The target is a DNA-binding NarL/FixJ family response regulator from Saccharothrix.

Target sequence: MRGDGLPAARVDVVSVGGADRPLPGLDPVRRAVPEVVLRDRPRVVVVDGFAERLVWRLADAGLRVVVLIEPADLVRALHSGARGFACRDGADVVPAVRAVATGGTYLAAGLVDRLRGLPPLGGLTVREREVLRLVAQGRSNVEIAREIHVSAATVKTHMSHILTKLDLPNRMHAALLAQRVGLRC

Starting minibinder sequence: MSERVRELARRLKELARSLGYEARVTFEDGMMSVTFYEDGEPVRPIMALESNAEEVLEVLVEILEALR

Backbone model:
């Protein structure tokens, strides 16, 4: 453990838009392009700024990603597979890195209000709630179809309606808010 | 830890149970962790600075209340 409270594991920063800026508490820190990060596989990658496809690529490769973002980007950032959501001003970057390095999800207070406006489950049909609950349990569309005695195509249609009704970008948002959204249904 | 934070943590746990989950709220090294358990297995914790615990818990409680 470094004396500044950061884990001993390597942390790299990728700056969206090319401009480096100070990140107090994290500096000195290696700044690298995505290709180097993918090769060297640091414990945590901080993406300074939001680029949805970049974050998705890093997360899909199995890297733990912290994003420094504005509140307007939170919902799309949840979709991209990021695990740490810190404010653009960088005030939370150290605690976000620490949380993500230990396997958690970090949520900055300055972003959390963005979650309040999400629609409740009350607009889902009974069938849609059942499907959402089974998705939250990790069931595939085929497994869900078998359990509720419909076709896989019907489950896919239910999923499309659920995402539209809840204005959900993806499963990461549901996991963040509550495994409960899926299980309640 | 303030009395308000204790109350919000208690409310979060009650709401979790009403939705079929166990929840734990822990504080360690200046960090709050909210961990939900499904069938005795922990789900990835939601973490925030302890200094922000009240604000984060208020929002999580509001979200869970809307889900009931």
């Amino acid at each position: 453990m470094r004396g500044d409270g950061l884990p001993a594991a390597r942390v790299d920063v990728v700056s969206v838009g090319g401009a480096d800026r100070p990140l107090p508490g994290l500096d000195p820190v290696r700044r690298a392009v995505p290709e180097v990060v993918l090769r060297d596989r640091p414990r945590v990658v901080v993406v300074d700024g939001f680029a949805e496809r970049l974050v998705w690529r890093l997360a899909d490769a199995g890297l733990r990603v912290v994003v420094l973002i504005e509140p307007a980007d939170l919902v799309r950032a949840l979709h991209s597979g990021a695990r740490g959501f810190a404010c653009r001003d960088g005030a939370d970057v150290v605690p976000a890195v620490r949380a993500v390095a230990t396997g958690g999800t970090y949520l900055a207070a300055g972003l959390v209000d963005r979650l309040r406006g999400l629609p409740p489950l009350g607009g889902l049909t009974v069938r849609e709630r059942e499907v959402l609950r089974l998705v939250a349990q990790g069931r595939s569309n085929v497994e869900i179809a078998r359990e509720i005695h419909v076709s896989a195509a019907t489950v896919k249609t239910h999923m499309s309606h659920i995402l539209t009704k809840l204005d959900l970008p993806n499963r990461m948002h549901a996991a963040l808010l509550a495994q409960r959204v899926g299980l309640r249904c | 830890m303030s009395e308000r934070v204790r109350e919000l943590a208690r409310r979060l746990k009650e709401l979790a149970r009403s939705l079929g989950y166990e929840a734990r709220v822990t504080f360690e090294d200046g960090m709050m962790s909210v961990t939900f358990y499904e069938d005795g297995e922990p789900v990835r914790p939601i973490m925030a600075l302890e200094s922000n615990a009240e604000e984060v818990l208020e929002v999580l409680v509001e979200i869970l209340e809307a889900l009931r």

All structures and binding outcomes here are computed predictions, not laboratory measurements.

With L19M/V43D/V59I included, the binder is predicted to fall far behind its parent sequence, the starting design. Of the three original residues, only V59 steadily touches the target, resting against its V112 and R116 from the binder's second helix. The mutant cannot be placed reliably, so there are no new contacts to read. Isoleucine may crowd that spot, or the new loop charge at 43 may be unwelcome, but the effects can't be separated.

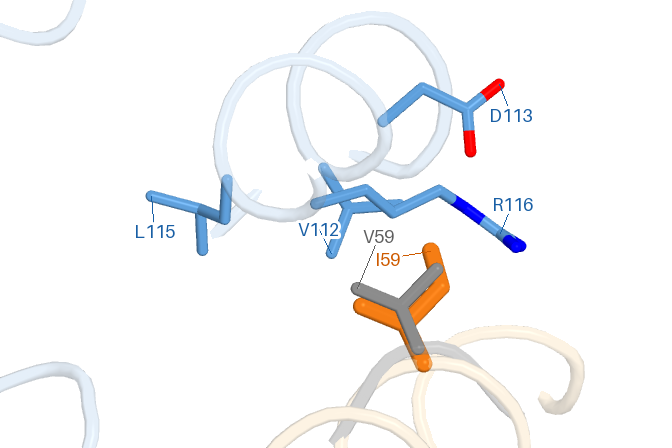
V59I overlaid on the parent's pose near target V112, L115 and R116, with the old side chain gray, the new one orange and target residues blue. These views use one predicted model apiece and draw its polar contacts as dashes; the text counts only contacts that most of the models share.

Next to the parent sequence, the E38Q/A48K/L49M mutant is expected to bind far worse. Binder E38 is a loop residue with no stable target contact, while the other two sit on the third strand, where A48 grazes target Y106 and L107 and L49 lies against target P95. No dependable binding mode emerges afterward. One plausible problem is the long, charged lysine beside those largely nonpolar target residues.

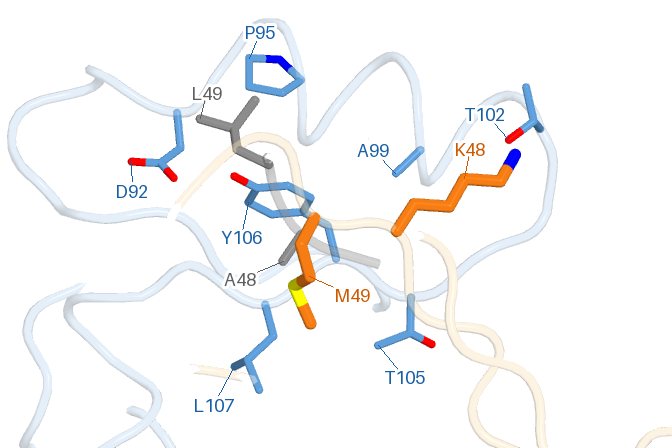
A48K and L49M superimposed on the parent's pose, with target P95, Y106 and L107.

Modelled with L15H/A48K, the binder badly underperforms the parent sequence and again has no convincing placement. Having A48K in both mutants strengthens the suspicion that lysine fits poorly beside target Y106 and L107. It isn't proof: binder L15 has no lasting contact with the target, but histidine there could disturb the packing of the first helix.

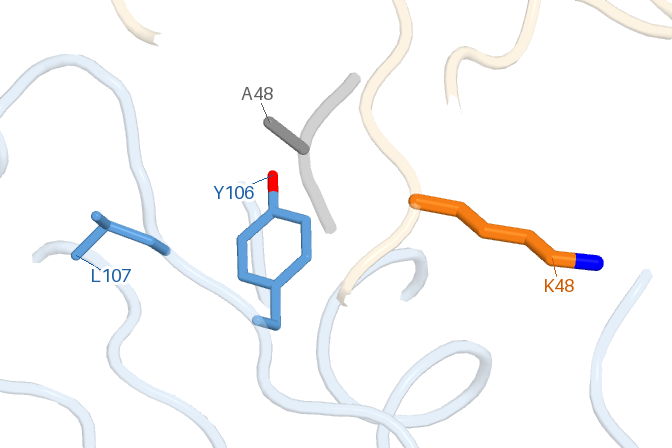
A48K laid onto the parent's pose beside target Y106 and L107.

The binder bearing V43M/N52D is predicted to stick to the target better than the parent sequence. Loop residue V43 has no regular partner, whereas methionine reaches far enough to brush target L176 and R180. On the second helix, D52 sits against target A109 just as asparagine does, and the binder as a whole shifts. The extra reach or the new seating may help, though such light contacts don't clearly explain the gain. Both changes are carried forward into the parent sequence.

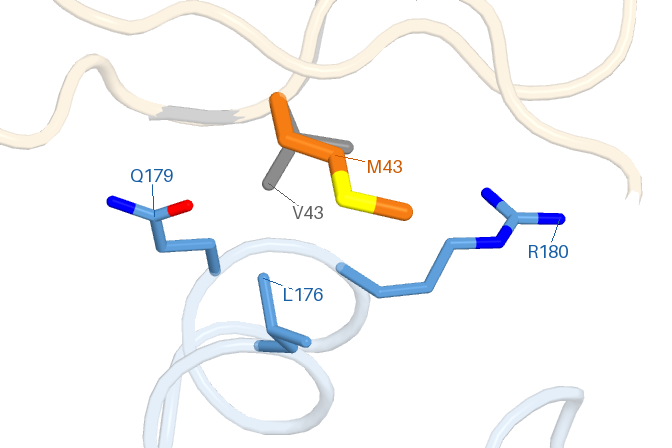
V43M with target L176, Q179 and R180.

Once M47T/D52V is included, the binder is expected to trail the new parent sequence by a wide margin. Binder M47 pairs its backbone with target T105 and L107, strand to strand, while its side chain covers target A99. Threonine could in principle make the same backbone bonds but may be too short for the packing. Valine at 52, next to target A109, is also a poor helix former. The mutant's position is too uncertain to check either idea.

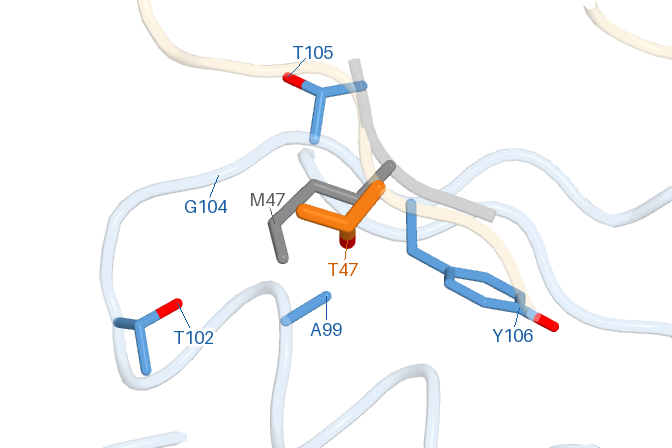
M47T overlaid on the parent's pose, with target A99, T105 and Y106.

Compared with the parent sequence, the P45V/L49V mutant has far weaker predicted binding. Binder P45 makes a backbone hydrogen bond to target T105 just ahead of the third strand, and L49 meets target P95 further along. The mutant yields no trustworthy complex. Proline's rigidity may set up the strand pairing, and valine at 49 may lack leucine's reach.

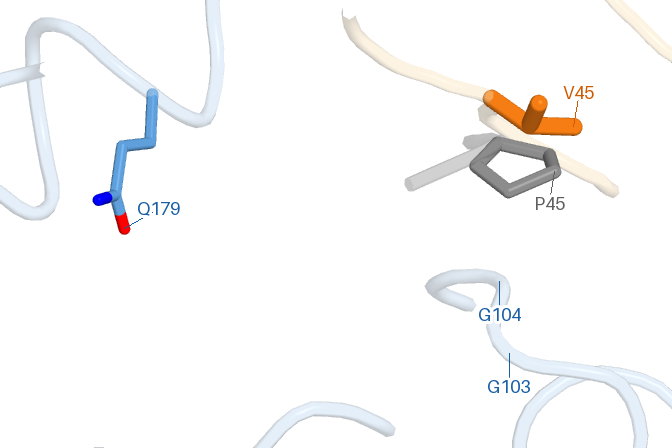
P45V with target G103, G104 and Q179.

Assessed with L49Q/E55G/A66E, the binder is computed to underperform the parent sequence. Q49 still meets target P95 and adds Y106. G55 removes a negative charge near target D113 but only skims target V112, and glycine tends to loosen helices. E66 gives up alanine's contact with target P120. As the binder shifts, its V59 and L67 also lose target L115 and L121, respectively, so poorer helix packing may outweigh any relief from charge repulsion.

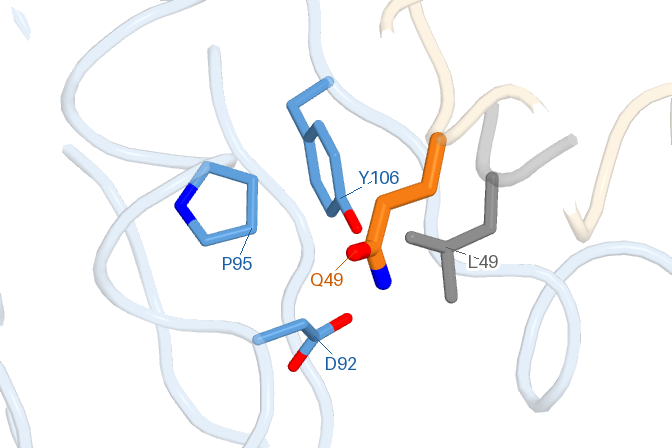
L49Q with target D92, P95 and Y106.

The binder carrying I63N/A66P is predicted to hold the target less well than the parent sequence. Binder I63 makes a hydrophobic contact with target L115, whereas asparagine lies against target R180 and hydrogen-bonds to it. P66 keeps the contact with target P120. Elsewhere, binder D29 and L64 pick up target R98 and V181, while binder R44 and V59 lose target G103 and L115. The new contacts apparently don't repay the lost packing, or the likely strain of proline in a helix.

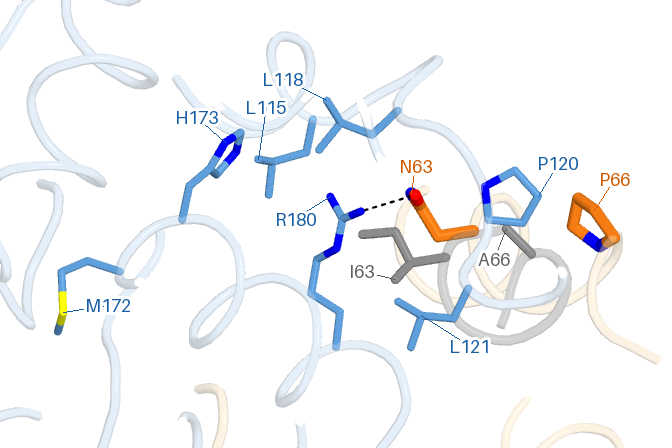
I63N and A66P with target L115, P120 and R180.

With A48T/E55K/L60F in place, the binder is predicted to outbind the parent sequence. T48 turns alanine's glancing contact into a hydrogen bond with the backbone of target L107. K55 replaces the like-charge pairing with target D113 by a salt bridge, and also leans on target V112. F60 reaches target L107 and V112, where leucine makes no consistent contact. The binder moves and its V59 loses target L115. Each change makes chemical sense, but none is tested alone, so the credit belongs to the set. All three join the parent sequence.

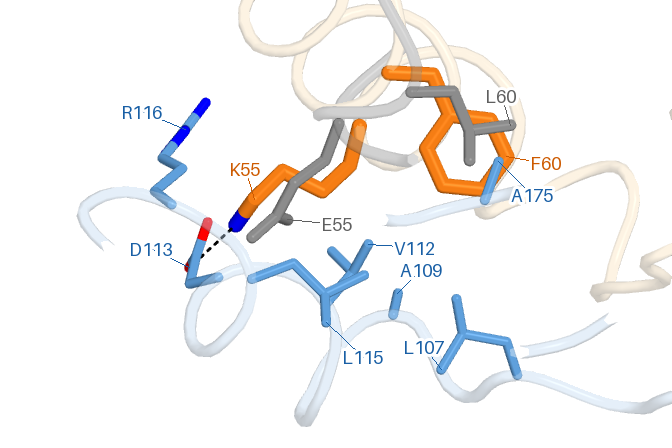
E55K and L60F with target L107, V112 and D113.

Against this updated parent sequence, the R44T/M47I/V59M mutant is expected to bind far worse. Binder R44 stretches across target R83, G103, G104 and T105, and threonine retains only G104. I47 preserves the strand pairing and the contact with target A99, and M59 even adds target L107 and L115. However, the binder shifts, separating its M31, V56 and F60 from target Y106, A109 and L107, respectively. Arginine's broad packing may be worth its repulsion with target R83, and M59 may displace its neighbors.

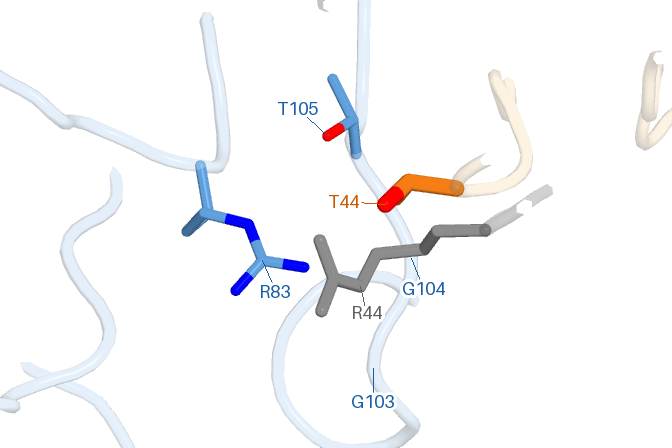
R44T with target R83, G103, G104 and T105, the parent overlaid on the mutant's pose.

Evaluated with D52S/K55R/L67I, the binder falls short of the parent sequence in predicted binding. S52 keeps only a faint touch on target A109. R55 preserves the salt bridge to target D113 but lies on A109 instead of V112. I67 gains marginal contacts with target L121, G122 and R129, and binder M31 adds target A99. Keeping the charge at 55 seems insufficient here, perhaps because the packing around 52 and 55 matters too.

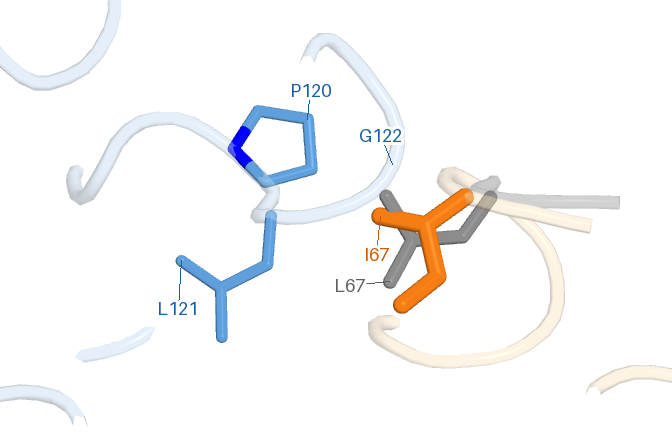
L67I with target P120, L121 and G122, the parent superimposed on the mutant's pose.

The binder bearing F36L/L49S is modelled as sticking less well than the parent sequence. Serine loses leucine's contact with target P95 and merely brushes Y106, and the binder shifts. A small polar side chain is probably a poor partner for that proline ring. Neither residue at 36, on the second strand, steadily touches the target, so any effect there presumably comes through the binder's own fold.

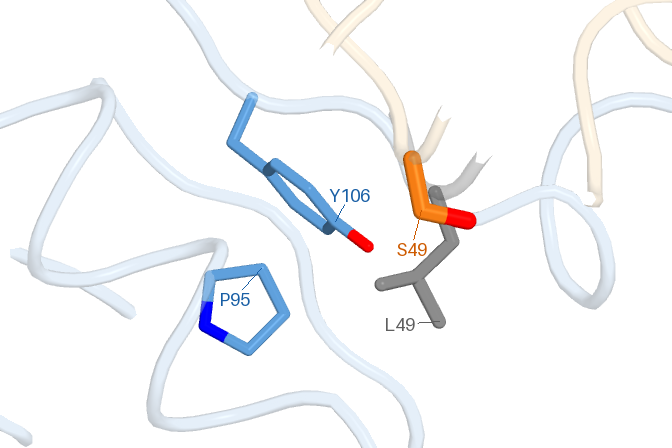
L49S with target P95 and Y106.

When R44Y/I46N is included, the binder is expected to lag far behind the parent sequence. The changes replace the arginine lying along target G103 to T105 and the third-strand isoleucine resting on target L107. No reliable arrangement is found for the mutant. Asparagine is a poor match for leucine, which makes it a reasonable suspect, though the tyrosine could be responsible as well.

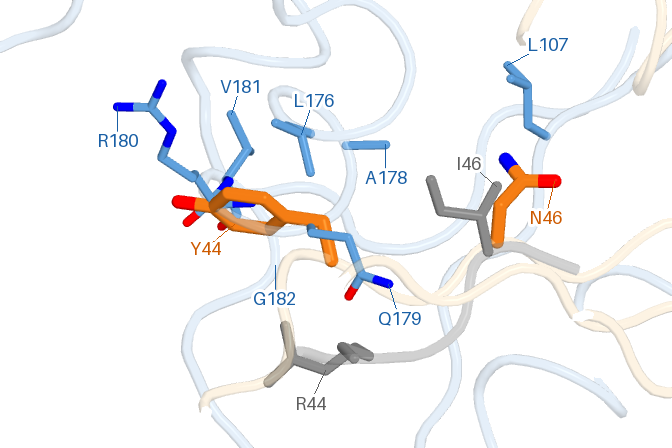
R44Y and I46N laid onto the parent's pose, with target L107, L176, Q179 and R180.

Beside the parent sequence, the R44K/P45K/K55R mutant binds far worse in the prediction. K44 keeps target T105 and finds V181, but leaves R83, G103 and G104 as the binder shifts. K45 retains the backbone bond to target T105, and R55 again bridges to target D113 while trading V112 for A109. Since those polar links survive, lost packing or a floppier loop without proline seems the likelier cause.

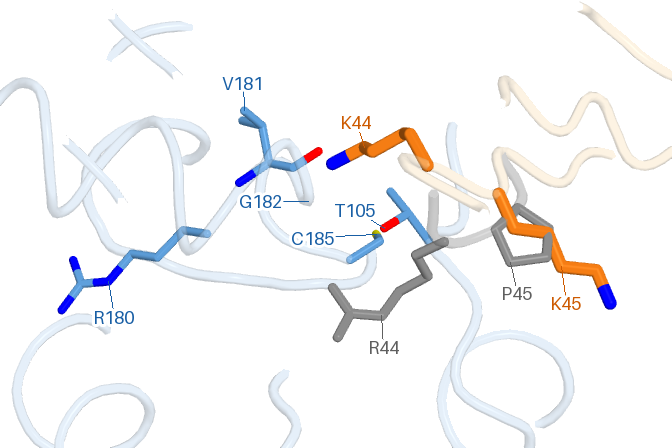
R44K and P45K with target T105, R180 and V181, the parent overlaid on the mutant's pose.

Modelled with M31I/M47Y, the binder greatly underperforms the parent sequence. From the second strand, binder M31 covers target P95 and Y106, whereas isoleucine hardly reaches P95. Y47 keeps the strand pairing and target A99 and adds target G104, but the binder shifts. Flexible, unbranched methionines may fit this surface better than a branched side chain or a rigid ring.

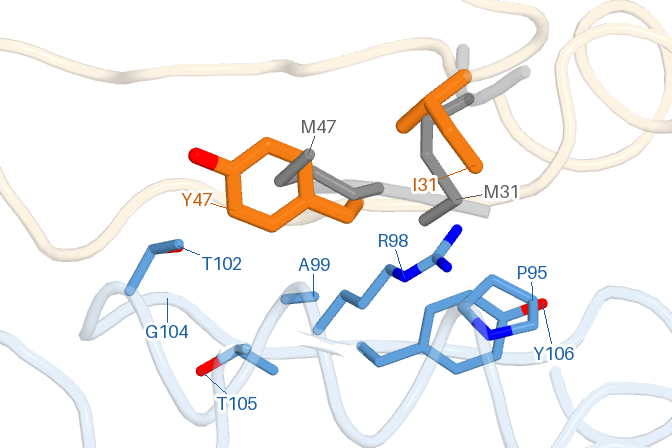
M31I and M47Y with target P95, A99, G104 and Y106.

The best design overall carries V43M/A48T/N52D/E55K/L60F. It is predicted to bind far better than the starting design, and its interface is modelled with confidence.

Final sequence: MSERVRELARRLKELARSLGYEARVTFEDGMMSVTFYEDGEPMRPIMTLESDAEKVLEVFVEILEALR

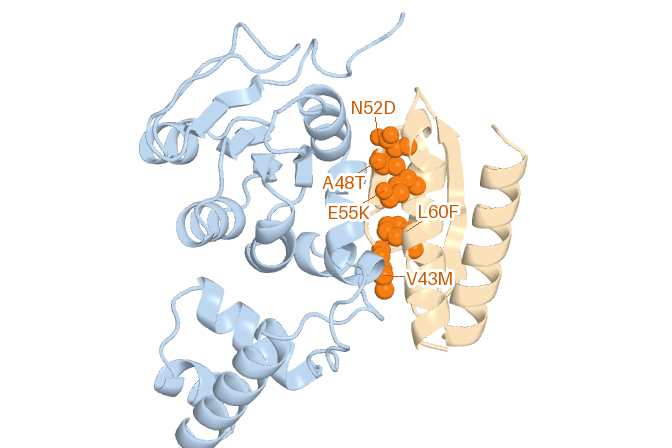
The whole final complex, with the target pale blue, the binder pale orange and side chains that differ from the start as orange spheres.

For this target, the predictions favor a binder that pairs its backbone with target T105 and L107 through P45 and M47, and surrounds that pairing with well-fitted packing. That means methionine at 31 and leucine at 49 against target P95, isoleucine at 46 on target L107, methionine at 47 on target A99, and a long arginine at 44 along target G103 to T105. At 48, they favor a small hydrogen-bonding residue such as threonine.

On the second helix, they favor hydrophobic V56, V59, F60 and I63 over target L107, A109, V112 and L115, with D52 beside target A109. Complementary charges complete that face, with binder K55 opposite target D113 and binder E62 opposite target R116. Binder M43 belongs to the best design but makes no firm target contact there.

The predictions disfavor mutants with lysine at 48, polar replacements at 46, 49 or 63, glycine or proline in the second helix, or substitutions for R44, P45 or M47. Because every mutant combines changes, these preferences for individual positions remain inferences.